Client: My target is a bacterial GCN5 N-acetyltransferase. The binder site spans strands, adjoining loops and a helix.

Target sequence: MLPLLYKYYSSGIWLTDDERDLVGVAYFAPERMTEGTWNLYLIAIHPKYQKRGRGTALLAQIEKMLVERGERILLVETSGLESFKYVRDFYHKCGFEEEARIRDFYQVGEDKIVFRKVLVT

Starting minibinder, 85 residues: MSDLLRLFKFMMIVAGSDVSAQIRELEELKRQVEARPPSELQTFTLRLINLFLDLFRAKRAGEQPFFNVDPALKDLAQEEFEAHQ

Predicted complex (target, then binder):
Amino acid sequence: MLPLLYKYYSSGIWLTDDERDLVGVAYFAPERMTEGTWNLYLIAIHPKYQKRGRGTALLAQIEKMLVERGERILLVETSGLESFKYVRDFYHKCGFEEEARIRDFYQVGEDKIVFRKVLVT
Amino acid sequence: MSDLLRLFKFMMIVAGSDVSAQIRELEELKRQVEARPPSELQTFTLRLINLFLDLFRAKRAGEQPFFNVDPALKDLAQEEFEAHQ
């Protein structure tokens, strides 16, 4: 499915993976006051389509679109909590590397982890 | 617009939140959005609500559904919506 470019989100891009139901969705937008740095703010895959490569495919499509636009870096932030390890593992498998960890950022005991991938082709 | 912003709020309080309460809030939001006049935004909002309802129900059932929402999304979305008013 081609990205659904809603006029209500002009600086960012919504990308959907559709069948009868919404299989997956992502929202990513440029980082302010940078040249070619983007943030992935939302990614989600419907429970029925888990473990079928749909998240990897959606992320690969995001990267392809950004590479085609000449962008340089994709960032994504997530929690350092144990319950989010499977998300961090997903980003590692997709070629992201941990760029930063800010301790107790969200609350005591919950760090912010920043992942980074270079988009140079 | 207001409905999509409310949806982002419910998405962003997942960590450390009572998932049953979030499901209840999303079900109420769904009823309110269904009552709106048909539009592209209404349709998209309903599809997102249904996706997140299924995600949260899976989480309540002990599964580990894949999703990641940056809390900054709410503020960014608010600014974008206001810019296009």
């Amino acid at each position: 499915m081609l990205p659904l470019l809603y006029k209500y989100y002009s600086s960012g891009i919504w990308l959907t993976d559709d069948e009868r139901d919404l299989v997956g969705v992502a929202y990513f937008a440029p980082e302010r006051m940078t040249e070619g740095t983007w943030n992935l703010y939302l990614i989600a895959i419907h429970p029925k389509y888990q473990k079928r490569g749909r998240g990897t495919a959606l992320l690969a499509q995001i990267e392809k679109m950004l590479v085609e636009r000449g962008e340089r870096i994709l960032l994504v932030e997530t929690s350092g909590l144990e319950s989010f390890k499977y998300v961090r593992d997903f980003y590692h498998k997709c070629g992201f590397e941990e760029e930063a960890r800010i301790r107790d950022f969200y609350q005591v005991g919950e760090d912010k982890i920043v992942f980074r991938k270079v988009l140079v082709t | 617009m207001s409905d999509l912003l409310r949806l982002f709020k419910f998405m962003m309080i997942v960590a450390g939140s009572d998932v049953s309460a979030q499901i209840r809030e999303l079900e109420e939001l769904k009823r309110q959005v269904e009552a709106r006049p048909p539009s592209e935004l209404q349709t998209f909002t309903l599809r997102l609500i249904n996706l997140f309802l299924d995600l949260f129900r899976a989480k309540r059932a002990g599964e580990q559904p894949f999703f990641n929402v940056d809390p900054a999304l709410k503020d960014l979305a608010q600014e974008e919506f206001e810019a296009h008013q």

Consultant: Every structure and binding effect here is computed, not measured. Each trial makes replacements in the parent sequence, meaning the best binder so far.

Client: Do Leu51Ile, Leu55Trp and Asp70Val increase binding, decrease it or leave it unchanged?

Consultant: Predicted binding increases, so this becomes the parent sequence. In the binder's third helix, Leu55 touches only target Pro47, whereas the larger Trp also reaches Val25 and Ala44 through His46, hydrogen-bonding to the Ile45 backbone. In a binder loop, Val70 keeps a backbone bond with target Tyr41 and removes a negative charge beside Glu77. Ile51 loses target Val25. No single replacement can take the credit.

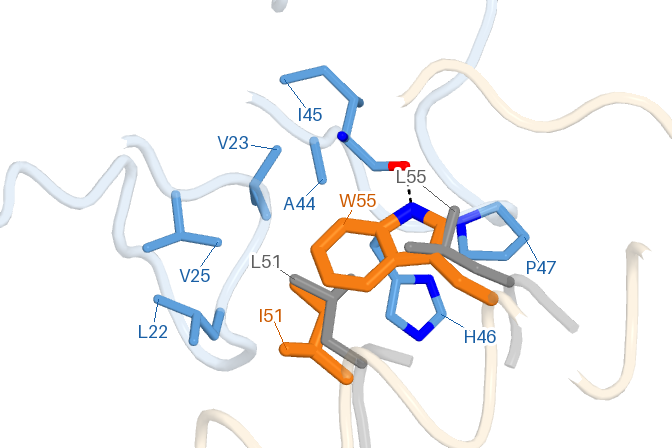
Leu55Trp and Leu51Ile near target Val25, His46 and Pro47, with old side chains gray, new ones orange and target residues blue. The close-ups each come from a single predicted structure, whose polar contacts are dashed; the description keeps to bonds found in a majority of the models.

Client: What do Arg47Asp, Asp54Asn and Pro65Ala do to complex formation?

Consultant: It is predicted to be strongly disfavoured. No reliable pose emerges, so the new contacts are unknown. Binder Arg47 forms a salt bridge with target Asp18, which an aspartate would plausibly repel. The hydrogen bond from binder Asp54 to target His46 may also suffer.

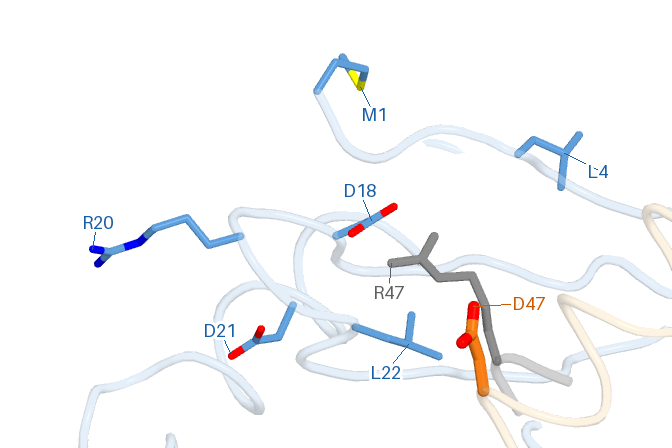
Arg47Asp near target Asp18, Arg20 and Leu22.

Client: Are Glu40Ile, Ile51Trp and Phe52Val a gain or a loss?

Consultant: Seemingly a large loss in predicted binding. Binder Phe52 rests against target Val25 and Leu42, and the shorter valine reaches neither. Trp51 adds contacts, while position 40 has no lasting ones either way. Losing the ring's hydrophobic packing is a likely cause.

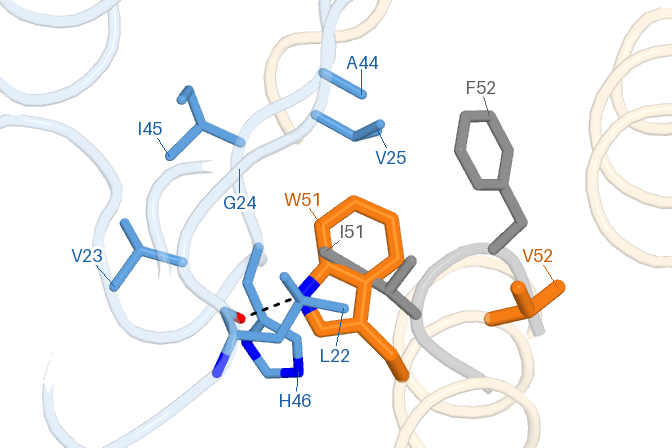
Ile51Trp and Phe52Val near target Leu22, Val25 and Ala44.

Client: Following Leu5Gln and Ile51Leu, how does the binder compare with the parent sequence?

Consultant: It is predicted to bind better and becomes the parent sequence, retaining Trp55 and Val70. Restored Leu51 regains target Val25 alongside Leu22 and His46, perhaps because leucine's shape fits better. Position 5, in the first helix, makes no persistent contact, though an indirect contribution remains possible.

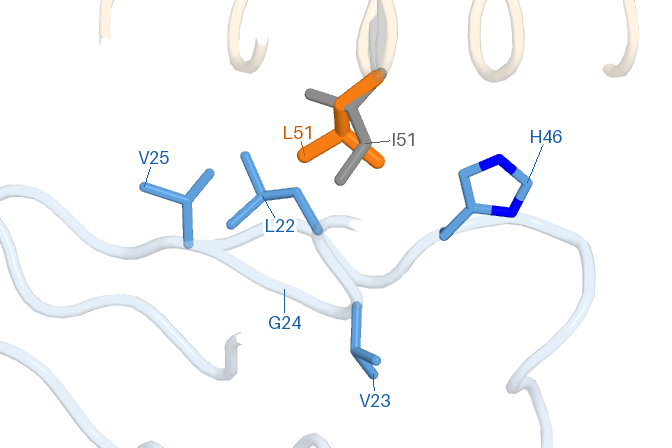
Ile51Leu near target Leu22, Val25 and His46.

Client: How would you classify Trp55Leu, Asn68Glu and Val70Asp?

Consultant: Predicted binding decreases sharply. Asn68, on the binder's strand, hydrogen-bonds to target Thr78 and the Glu77 backbone. Glutamate loses the latter bond and, together with Asp70, probably brings unwelcome negative charge near Glu77. Trp55 only grazes the target in this parent sequence, so its part is unclear.

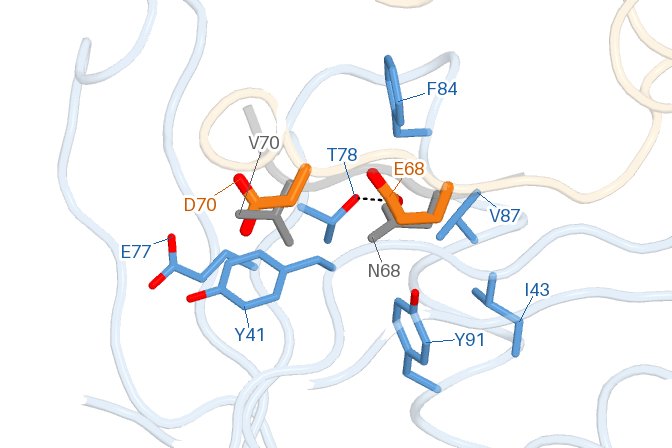
Asn68Glu and Val70Asp near target Tyr41, Glu77 and Thr78.

Client: What is the outlook for the complex with Phe8Trp, Leu51Asn and Phe67Tyr?

Consultant: Its formation is predicted to be disfavoured. Asn51 gains hydrogen bonds to target His46 and the Leu22 backbone but loses Val25, suggesting that polar bonds substitute poorly for hydrophobic packing here. Tyr67 also loses target Leu42, and Trp8 gives up Ser10.

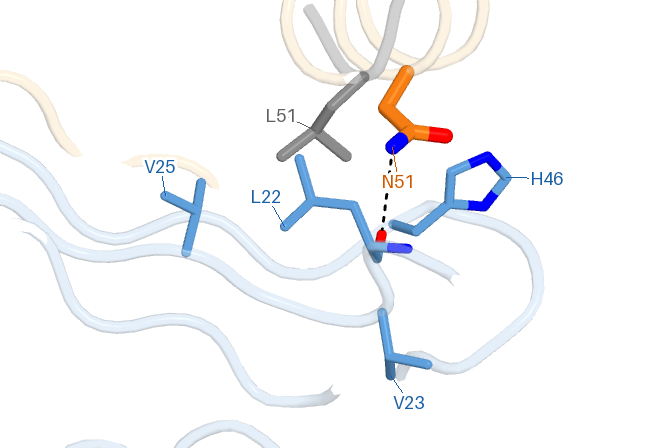
Leu51Asn near target Leu22, Val25 and His46.

Client: Do Ser2Thr, Leu51Met and Val70Asp amount to a gain or a loss?

Consultant: Seemingly neither; the prediction is a wash, and the parent sequence stays. Flexible Met51 extends to target Gly24, Ala44 and Ile45. Asp70 again sits near target Glu77 but gains a hydrogen bond to Asn39, so the effects may cancel. Position 2 stays off the interface.

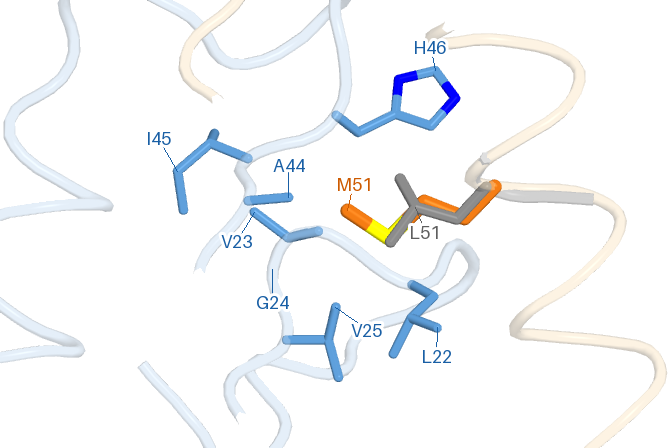
Leu51Met near target Gly24, Val25 and Ala44.

Client: How does the binder compare after Phe10Tyr, Glu40Ala and Phe67Met?

Consultant: It is expected to bind far worse than the parent sequence. Tyr10 loses the packing of Phe10 against target Trp14, and Met67 keeps target Ala44 but loses Leu42. Other first-helix contacts rearrange too, so the cause is uncertain.

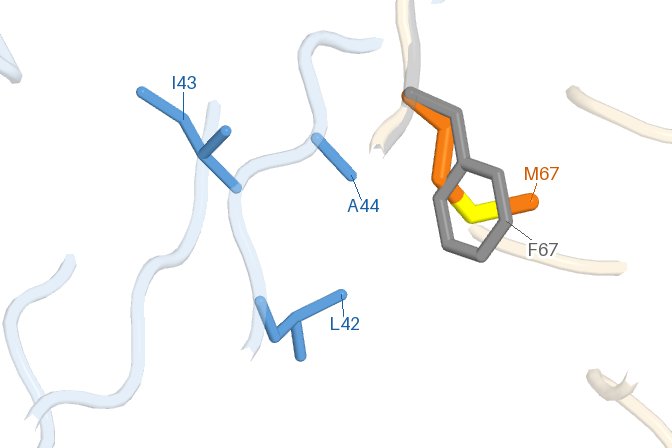
Phe67Met near target Leu42 and Ala44.

Client: Is binding increased, decreased or unchanged by Phe8Tyr, Phe44Met and Phe67Arg?

Consultant: Essentially unchanged in the prediction, so none is kept. Tyr8 still touches target Ser10. Met44, in the third helix, releases target Lys7 and Thr16 but still covers Tyr9 and Trp14. Arg67 loses target Leu42, so that loss alone probably cannot explain the previous trial.

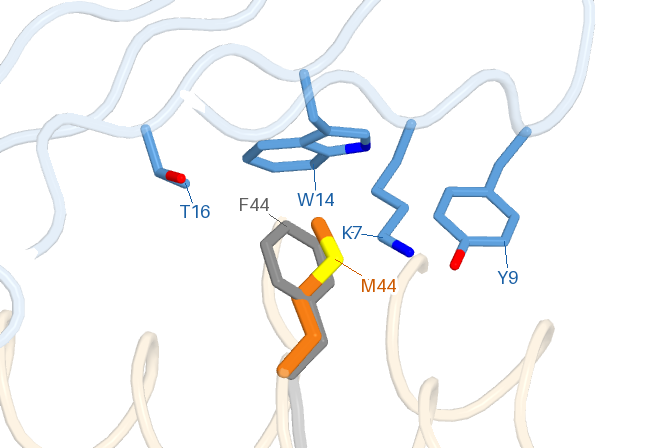
Phe44Met near target Lys7, Tyr9, Trp14 and Thr16.

Client: What do you predict for Leu41Met, Phe52Asp and Phe66Tyr?

Consultant: Complex formation is predicted to be heavily disfavoured. Met41 keeps target Tyr9, but Asp52 abandons target Val25, Leu42 and Ala44, a hydrophobic patch ill suited to charge. Binder loop residue Phe66 nestles among target Ile43, Ile45, Tyr86, Val87 and Phe90. Tyrosine loses Tyr86 and Ile45, including a backbone bond, perhaps because its hydroxyl fits poorly.

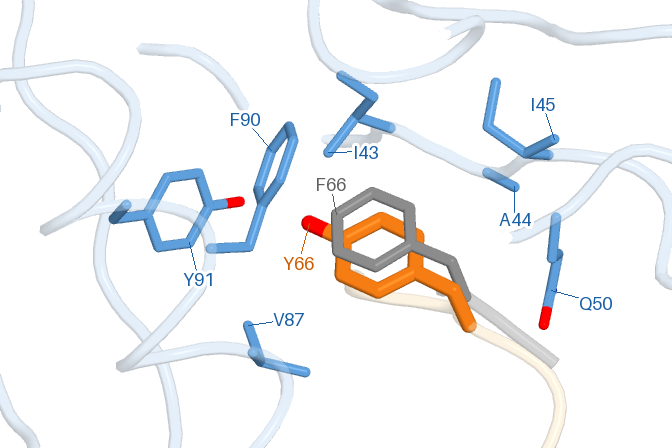
Phe66Tyr near target Ile43, Ile45, Val87 and Phe90.

Client: Gain or loss with Leu51Phe and Ala58Phe?

Consultant: Seemingly neither for predicted binding, so the parent sequence stands. Phe51 reaches the same broader patch as methionine, while Phe58 touches target Pro47 just as alanine does. Both rings seem to fit without adding benefit.

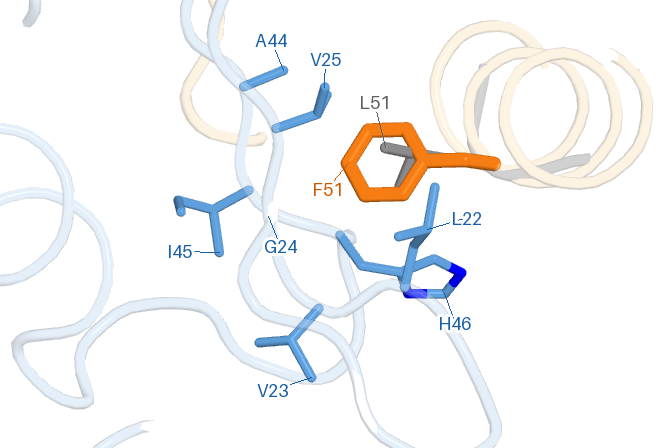
Leu51Phe near target Leu22, Val25 and His46.

Client: How do Ala58Phe and Phe66Val compare with the parent sequence?

Consultant: That binder is predicted to bind much worse. Val66 keeps target Ile45 and Phe90 but loses Ile43, Gln50, Tyr86 and Val87. Phe58 adds target Gln50 and is tolerated in the previous trial, so an underfilled pocket around binder position 66 is the likelier explanation.

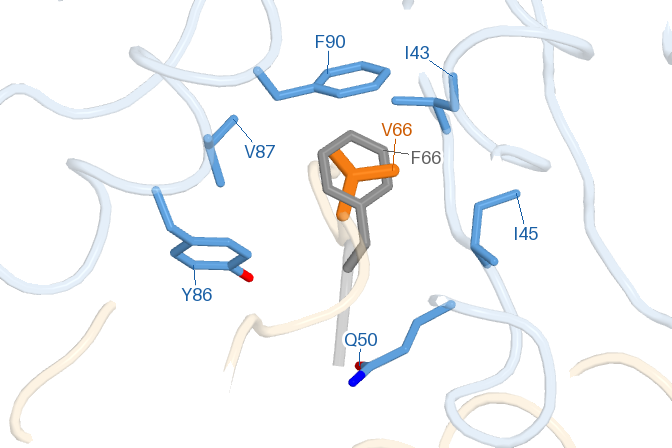
Phe66Val near target Ile43, Ile45, Tyr86 and Phe90.

Client: Classify the effect of Leu7Met, Arg47Trp and Glu80Thr.

Consultant: Predicted binding decreases. Trp47 lies against target Thr16, Leu22 and Val25 but forfeits the Asp18 salt bridge and hydrogen bonds to the Glu19 and Arg20 backbones. Thr80, in the fourth helix, loses glutamate's hydrogen bonds to target Ser11, and Met7 loses target Tyr9. The added packing apparently cannot compensate.

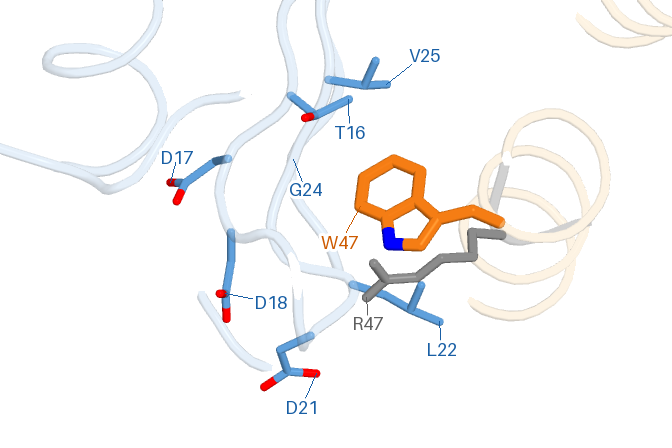
Arg47Trp near target Thr16, Asp18 and Leu22.

Client: How does complex formation fare with Phe44Asn, Asp54Glu and Glu79Leu?

Consultant: It is predicted to be disfavoured. Small, polar Asn44 leaves target Tyr9 and Trp14, which methionine retains, and touches only Leu5. The longer Glu54 loses the hydrogen bond to target His46, and Leu79 loses a salt bridge with target Arg32. Any of these could contribute.

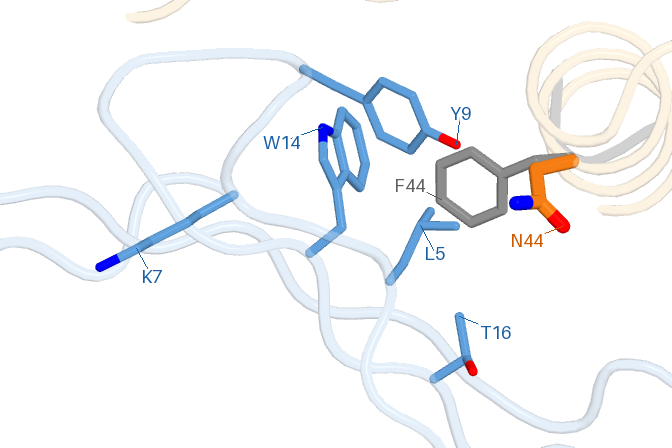
Phe44Asn near target Leu5, Tyr9 and Trp14.

Client: Would you call Leu51Ile, Gln64Phe and Asn68Lys a gain or a loss?

Consultant: Seemingly a large loss, as the prediction yields no dependable pose. Ile51 appears in an earlier parent sequence, so suspicion falls on the others. Lysine may be too long to reproduce the hydrogen bonds of binder Asn68, and Phe64 may disturb the loop beside target Tyr86.

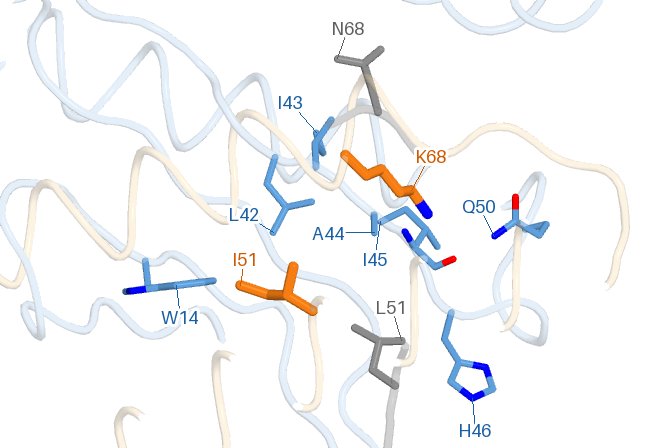
Asn68Lys and Leu51Ile laid onto the parent sequence's pose, with target Ile43, Ala44 and His46.

Client: Where do Glu40Leu, Leu76Phe and Glu80Ile leave the binder?

Consultant: It is expected to bind far worse than the parent sequence. Phe76 trades target Tyr41 for Tyr9, while Ile80 trades the hydrogen bonds to target Ser11 for packing on Trp14 and Tyr27. Binder Leu7 loses both Tyr9 and Trp14, suggesting that the fourth helix displaces the first. Leu40 makes no lasting contact.

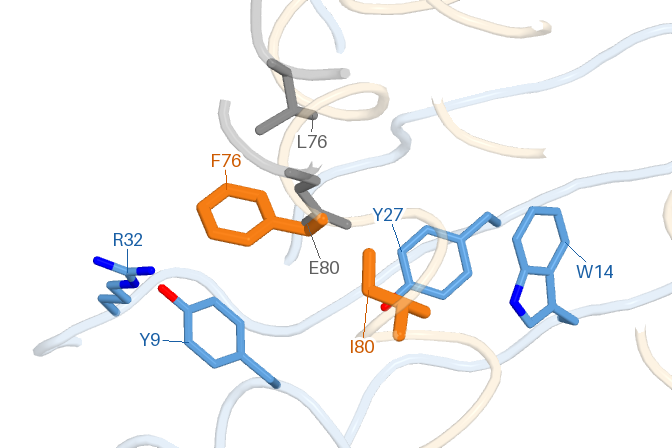
Glu80Ile and Leu76Phe near target Tyr9, Trp14 and Tyr27, with the old binder laid onto the new pose.

Client: Do Glu40Trp and Pro71Ile raise binding, lower it or leave it unchanged?

Consultant: Predicted binding decreases. Trp40 finds no stable partner, and Ile71 touches target Tyr106 as proline does, so the contacts explain little. Proline's rigidity may help start the binder's fourth helix.

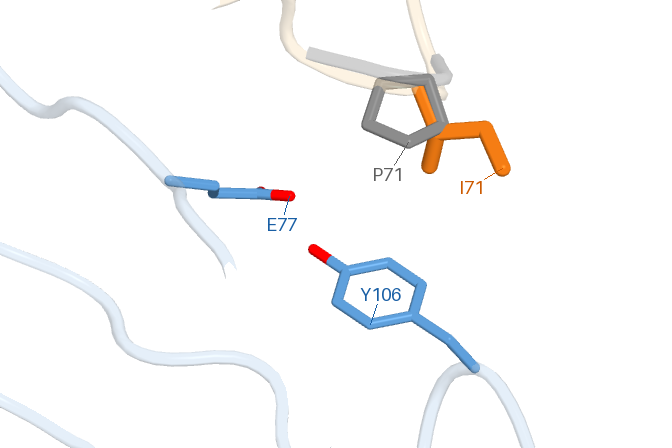
Pro71Ile near target Glu77 and Tyr106.

Client: Which design is best overall?

Consultant: The one from the fourth trial, carrying Leu5Gln, Leu55Trp and Asp70Val. It is predicted to bind better than the start, with a confidently modelled interface.

Final sequence: MSDLQRLFKFMMIVAGSDVSAQIRELEELKRQVEARPPSELQTFTLRLINLFLDWFRAKRAGEQPFFNVVPALKDLAQEEFEAHQ

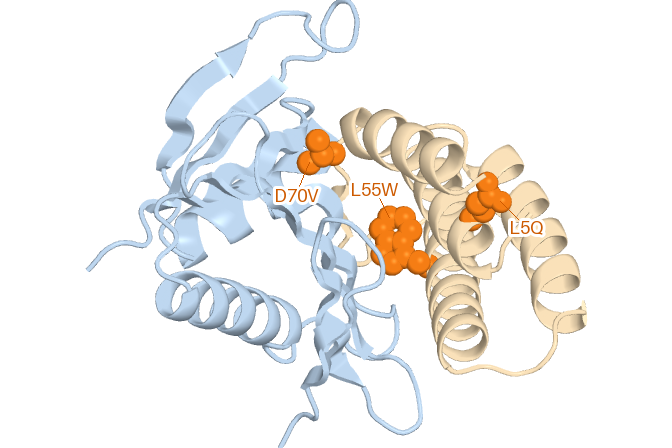
The final complex, with the target pale blue, the binder pale orange and side chains that differ from the start as orange spheres.

Client: What does this target want from a binder?

Consultant: The predictions favour phenylalanine at binder position 66, filling the pocket by target Ile45 and Phe90, and at 52, over target Val25 and Leu42. Binder positions 44 and 51 suit sizeable hydrophobic residues: Phe or Met at 44, and Leu, Met or Phe at 51. Trp55 and Val70 are favoured as a pair, though neither is tested alone.

Among polar contacts, they favour binder Arg47 against target Asp18, Asp54 against His46, Asn68 against Thr78 and Glu80 against Ser11. They discourage shrinking or adding polarity to the two key phenylalanines, placing charge at binder position 68, and trading those polar contacts for hydrophobic bulk. Since the replacements come in groups, these preferences remain inferences.